# Side-chain substitutions in a minibinder designed against ribosomal protein uS8

The starting design is a helical minibinder of 90 residues with no well-defined position on its target, small ribosomal subunit protein uS8 from the Microgenomates group. All structures, and all gains, losses and neutral effects described here, are computational estimates rather than measurements.

Target sequence: MITDPIADMLSQIKNAFLVKRATLTIPHSKLKEKIIEVLIEEGYLQNLKLKEEGKKKFLEIYLKYLEDGTPAVTDIKRVSKSSLRRYTSKKMFEIDSSLGISILTTSKGVLSDSKAKKLGVGGEIICRVY

Starting binder sequence: MIEEILEEARKFAERNEDYDEAIVARMLLRYAYLFTKKKGKEEYFKEVIYRLAKEAYEEGLLSEPLPKEELEEFLEKYIEARREAEEERQ

In silico complex, binder last:
């Protein structure tokens, strides 16, 4: 069995929303950190803090809820084998890009699909969020 | 509801000097859908979006007004896609 730390993180985030937690703390990795930063930029998560306990680093993720308590995330789906190399012209009203975002690993870092299009880079899809 | 959603977009714009308007548009769509669904007022989602888009444009949060005719068809598809995604989650 091959472990997937990103899938684990995404499941932990989904579970944390289901039970209405304010925060979630997980072991640090640069990739996790970058994914969370995109989610914050897109308004799905509230904030991120780096915590150190001795030589170990952790990410403290602050979940985002609307004023009435509704989670800002409806779902997160781990994408295992997709390459998003073809980008359509981005308009605010295209269904796929308006429903949610794809987060990609690219030569210029971890980016949302809209930012990757702006920078003219392609990459591998990590997950979709809506 | 309208003012609450606009306030979230204003906070985003204040934190991000050169923000991407596509992010704001997605936030308005997402928050309007979630808020109207929570209140049991899904039938008002389109009206809420029309008002949000107008006010966001007037405040300068969006640089272009939204054409109503093209938006109507888009919003019908958006609602359907949202419902399908929510059913799969359950």

Each mutant is made from, and compared with, the current lead, meaning the best design so far. All substitutions are in the binder.

## 1. p.Glu86Ile

The predicted binding outlook for p.Glu86Ile is neutral. Exchanging an acid for a hydrophobic side chain in helix 4 leaves the binder's placement as uncertain as before. The starting design remains the current lead.

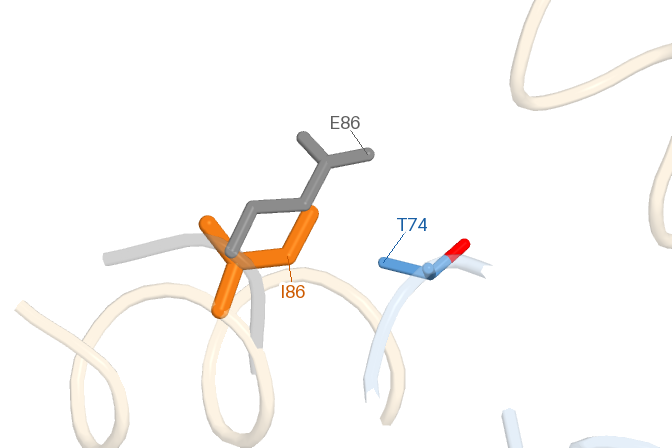
p.Glu86Ile with target Thr74, showing the old side chain in gray, the new one in orange and the target in blue. Throughout, dashed lines are the polar contacts of just the one model drawn; the text follows the consensus of the predictions, so the two can differ.

## 2. p.Ile23Glu

Against the current lead, p.Ile23Glu is predicted to give a better binder. A defined pose emerges, in which Glu23 of helix 2 rests against target Ser114 and forms a salt bridge with target Lys118. This pairing may anchor the helix despite the like charge of nearby target Glu42. The mutant becomes the current lead.

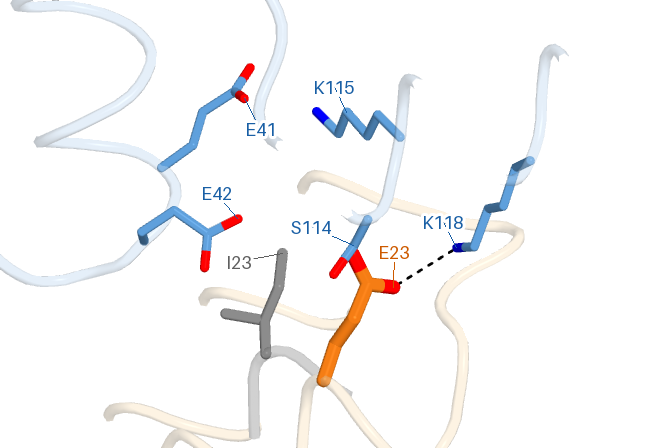
p.Ile23Glu with target Glu42, Ser114 and Lys118.

## 3. p.Leu34Asp

Following p.Leu34Asp, the modelled complex is less stable. Leu34 in helix 2 nestles against target Leu66, Thr70 and Ala72, whereas the mutant has no reliable pose. A carboxylate is probably costly to bury on this largely nonpolar patch. Leu34 stays.

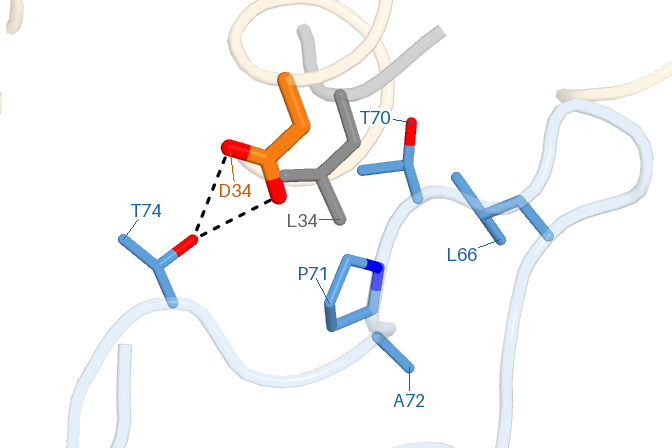
p.Leu34Asp with target Leu66, Thr70 and Ala72.

## 4. p.Glu88Arg

For p.Glu88Arg, the expected effect on binding is neutral. Glu88 in helix 4 forms a salt bridge with target Lys77, while arginine finds no lasting partner. Binder Lys38 also trades its salt bridge with target Asp68 for simple packing. Neither ion pair appears essential, and the current lead is unchanged.

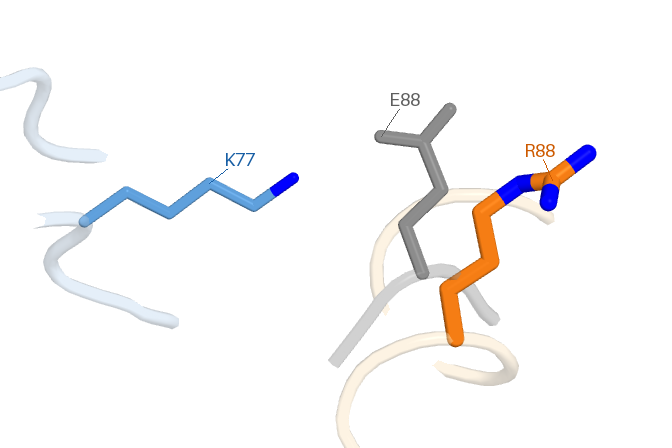
p.Glu88Arg with target Lys77.

## 5. p.Phe12Asn

Compared with the current lead, p.Phe12Asn is predicted to make a poorer binder. The Phe12 ring in helix 1 lies against target Glu42, and with asparagine the pose becomes uncertain. The smaller, polar amide presumably cannot replace the ring's packing surface. Phe12 is retained.

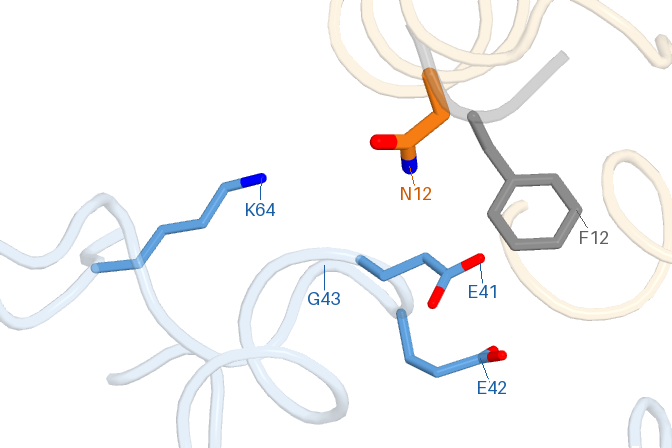
p.Phe12Asn with target Glu41, Glu42 and Gly43.

## 6. p.Arg26Asn

After p.Arg26Asn, the complex is computed to be about equally stable. Arg26 in helix 2 makes a salt bridge with target Glu42, hydrogen-bonds to target Ser114 and the Ser97 backbone, and touches target Ser98, Gly100 and Ile101. Asparagine reaches only Ser98, through packing and a hydrogen bond. That bond, and a new one from binder Glu23 to target Ser114, may compensate. The current lead keeps Arg26.

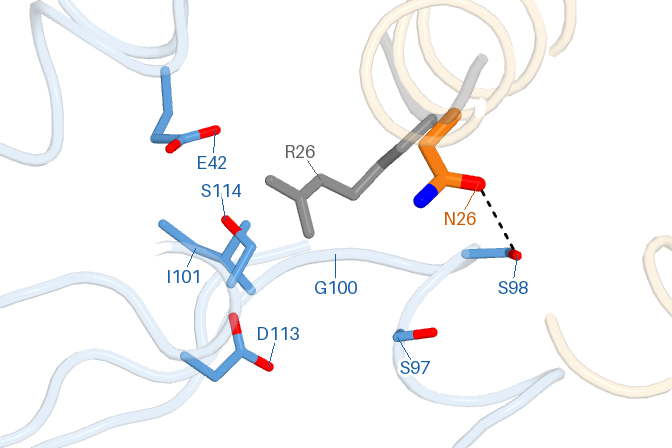
p.Arg26Asn with target Glu42, Ser97, Ser98 and Ser114.

## 7. p.Glu4Asn

The binding outlook for p.Glu4Asn is likely neutral in the model. Glu4 in helix 1 sits against the like-charged target Glu67, and asparagine replaces this contact with a hydrogen bond. The apparently better match may count for little if solvent already screens the charges. It is not adopted.

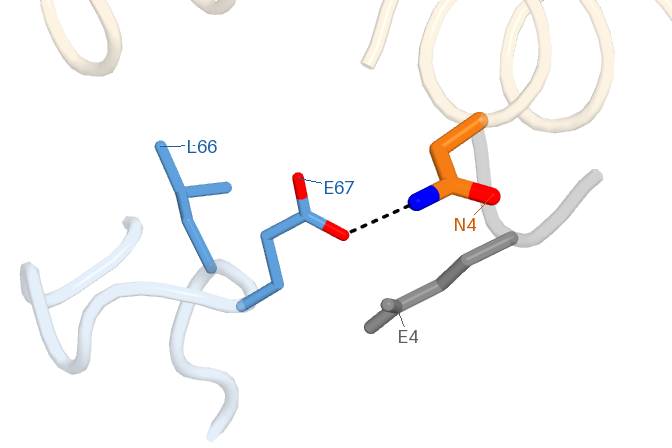
p.Glu4Asn with target Leu66 and Glu67.

## 8. p.Phe35Tyr

Relative to the current lead, p.Phe35Tyr is predicted to yield a better binder. Both rings pack against target Leu66 from helix 2, and binder Ala22 now meets target Met92. The added hydroxyl has no evident partner, so the local contacts do not explain the gain. This mutant becomes the current lead.

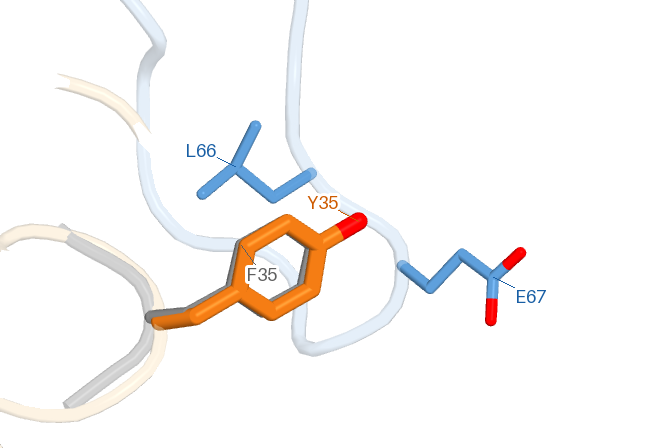
p.Phe35Tyr with target Leu66 and Glu67.

## 9. p.Tyr35Asp

With p.Tyr35Asp, the predicted complex is less stable. Tyrosine covers target Leu66, but the aspartate mutant cannot be placed with confidence. Since phenylalanine also supports a pose, the likely problem is the exchange of an aromatic surface for a charge beside leucine. Tyr35 stays.

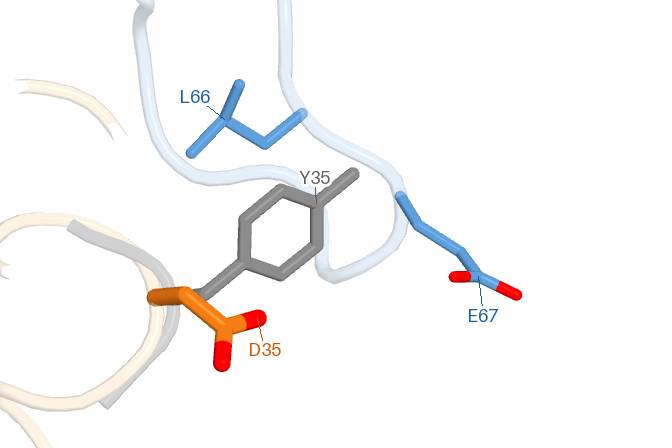
p.Tyr35Asp with target Leu66 and Glu67.

## 10. p.Leu71Ser

The computed binding outlook for p.Leu71Ser is negative. Leu71 in helix 4 contacts target Phe93, which the small, polar serine fails to engage. Binder Arg30 gains a hydrogen bond to the target Ala72 backbone, but binder Asp18, Ala22 and Tyr31 lose interactions with target Lys118, Met92 and Lys64, respectively. Leucine's hydrophobic packing may therefore steady the wider interface, and it is kept.

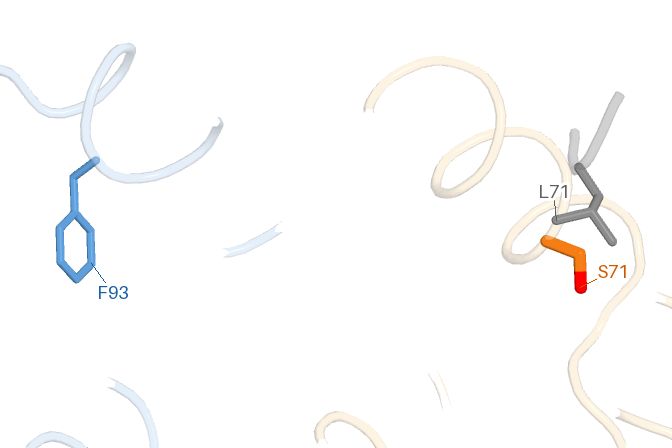
p.Leu71Ser with target Phe93.

## 11. p.Ala85Ile

Against the current lead, p.Ala85Ile is predicted to produce a far better binder. Ala85 in helix 4 makes no persistent target contact, whereas isoleucine reaches target Leu99 and Tyr130. Binder Arg30 also gains a hydrogen bond to the target Ala72 backbone. The larger side chain probably fills a hydrophobic gap. The mutant takes over as the current lead.

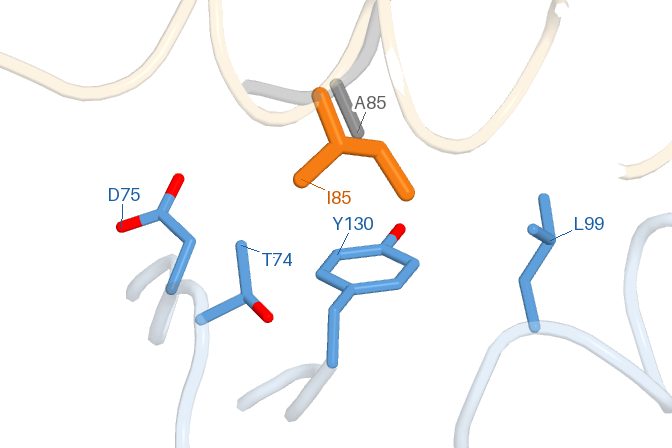
p.Ala85Ile with target Leu99 and Tyr130.

## 12. p.Asn16Thr

Following p.Asn16Thr, the modelled complex is about as stable as before. Asn16, in the loop after helix 1, hydrogen-bonds to target Lys115, while threonine only grazes target Glu41 and Lys115. The bond seems dispensable, and the current lead stands.

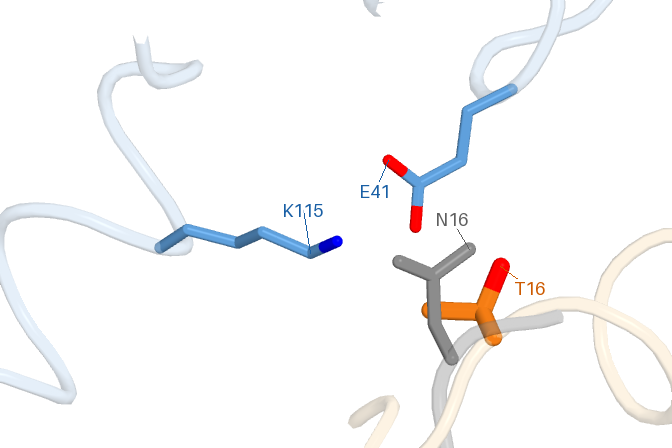
p.Asn16Thr with target Glu41 and Lys115.

## 13. p.Arg30Ile

For p.Arg30Ile, the predicted binding outlook is strongly negative. Arg30 in helix 2 lies against target Tyr44 and hydrogen-bonds to the backbones of target Glu42 and Ala72. Isoleucine merely brushes target Tyr44 and Gly100. The pose shifts, parting binder Leu66 and Phe74 from target Phe93, and binder Lys77 from target Ile95. Arginine's reach and hydrogen bonds appear to hold the binder in register, and it stays.

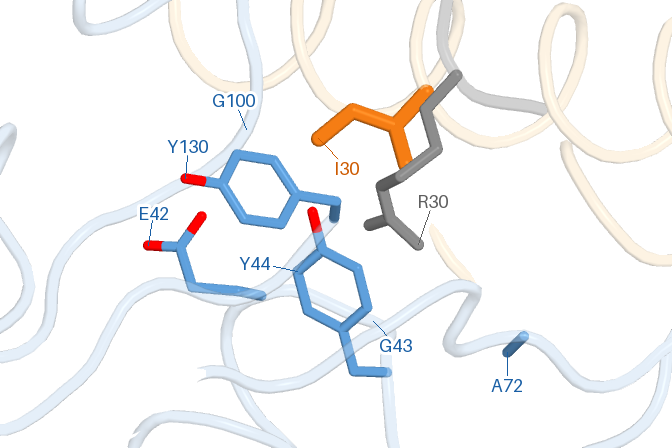
p.Arg30Ile with target Glu42, Tyr44, Ala72 and Gly100.

## 14. p.Glu21Asp and p.Lys77Gln

Together, p.Glu21Asp and p.Lys77Gln are predicted to give a better binder than the current lead. Either acid at position 21 in helix 2 skims target Met92, and glutamine in helix 4 packs against target Ile95 as lysine does. Binder Glu23 gains a hydrogen bond to target Ser114, and binder Arg26 gains a salt bridge with target Asp113 while leaving target Gly100. These indirect changes may account for the gain, but neither substitution can be credited alone. Both are carried forward.

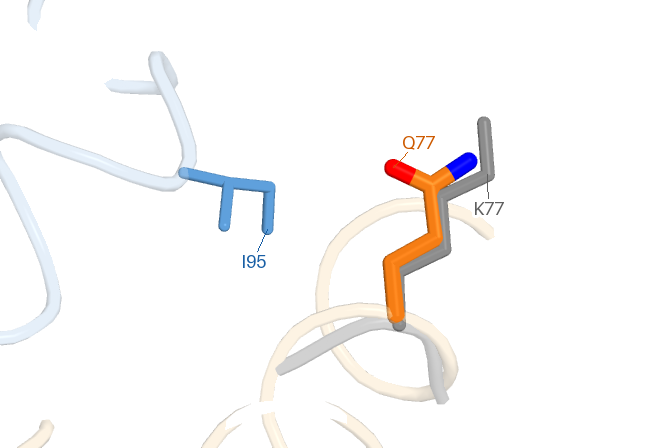
p.Lys77Gln with target Ile95.

## 15. p.Arg30Met

After p.Arg30Met, the complex is computed to be less stable. Methionine preserves packing against target Tyr44 but loses arginine's hydrogen bonds to that residue and to the target Glu42 and Ala72 backbones. Binder Ala25 leaves target Met92, and binder Arg26 loses its bonds to target Asp113 and Ser114. Taken with the isoleucine mutant, this suggests that packing cannot replace the guanidinium group. Arg30 is retained.

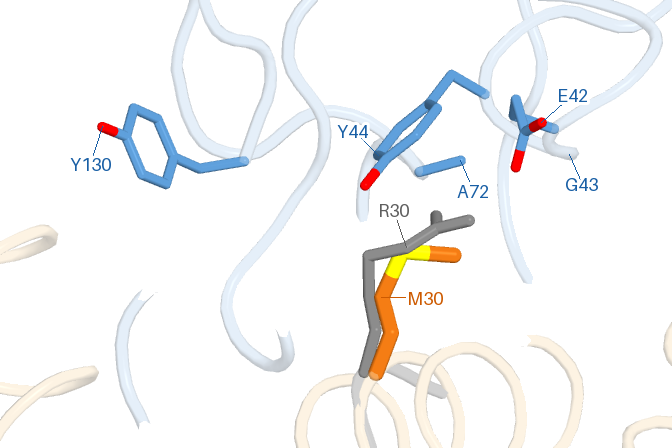
p.Arg30Met with target Glu42, Tyr44 and Ala72.

## 16. p.Met27Ile and p.Gln77Lys

The expected binding outlook for p.Met27Ile with p.Gln77Lys is neutral. Met27 in helix 2 rests against target Glu42, which isoleucine scarcely reaches, while either residue at position 77 contacts target Ile95. Binder Arg26 regains target Gly100 but loses its bonds to target Asp113 and Ser114, and binder Asp20 stops packing against target Lys118. The substitutions could be individually neutral or could offset each other. Neither is kept.

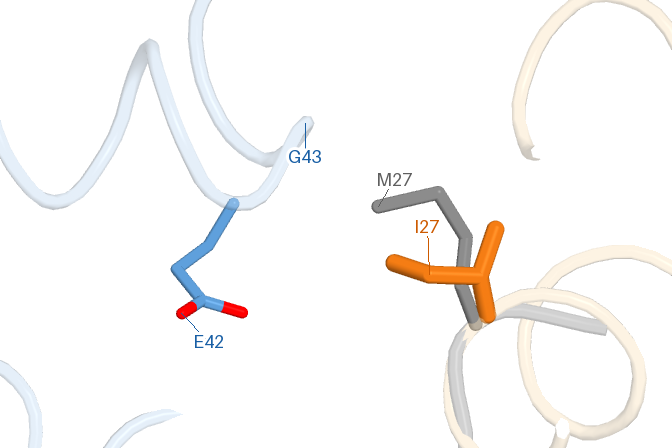
p.Met27Ile with target Glu42 and Gly43.

## The best design and what the target favors

The best design is mutant 14, which carries p.Glu21Asp, p.Ile23Glu, p.Phe35Tyr, p.Lys77Gln and p.Ala85Ile. It has a confidently modelled interface and is predicted to bind far better than the starting design.

Final binder sequence: MIEEILEEARKFAERNEDYDDAEVARMLLRYAYLYTKKKGKEEYFKEVIYRLAKEAYEEGLLSEPLPKEELEEFLEQYIEARREIEEERQ

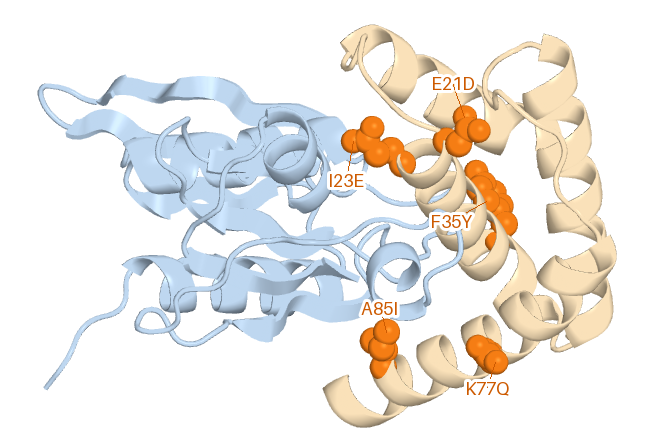
The final complex, with the target in pale blue, the binder in pale orange and side chains that differ from the start as orange spheres.

The predictions favor an interface carried mainly by binder helices 2 and 4. In helix 2, they favor glutamate at position 23 for target Lys118, and arginine at position 30 for target Tyr44 and the Glu42 and Ala72 backbones. Target Leu66 is well served by leucine at binder position 34 and an aromatic residue at 35, preferably tyrosine. In helix 4, hydrophobic bulk is favored, with Leu71 against target Phe93 and Ile85 against target Leu99 and Tyr130. Binder Phe12 adds support from helix 1.

Binder positions 4, 16, 26 and 88 tolerate the polar alternatives tried, so not every hydrogen bond or salt bridge appears necessary. The predictions argue against aspartate at binder positions 34 or 35, small polar residues at 12 or 71, and nonpolar replacements for Arg30.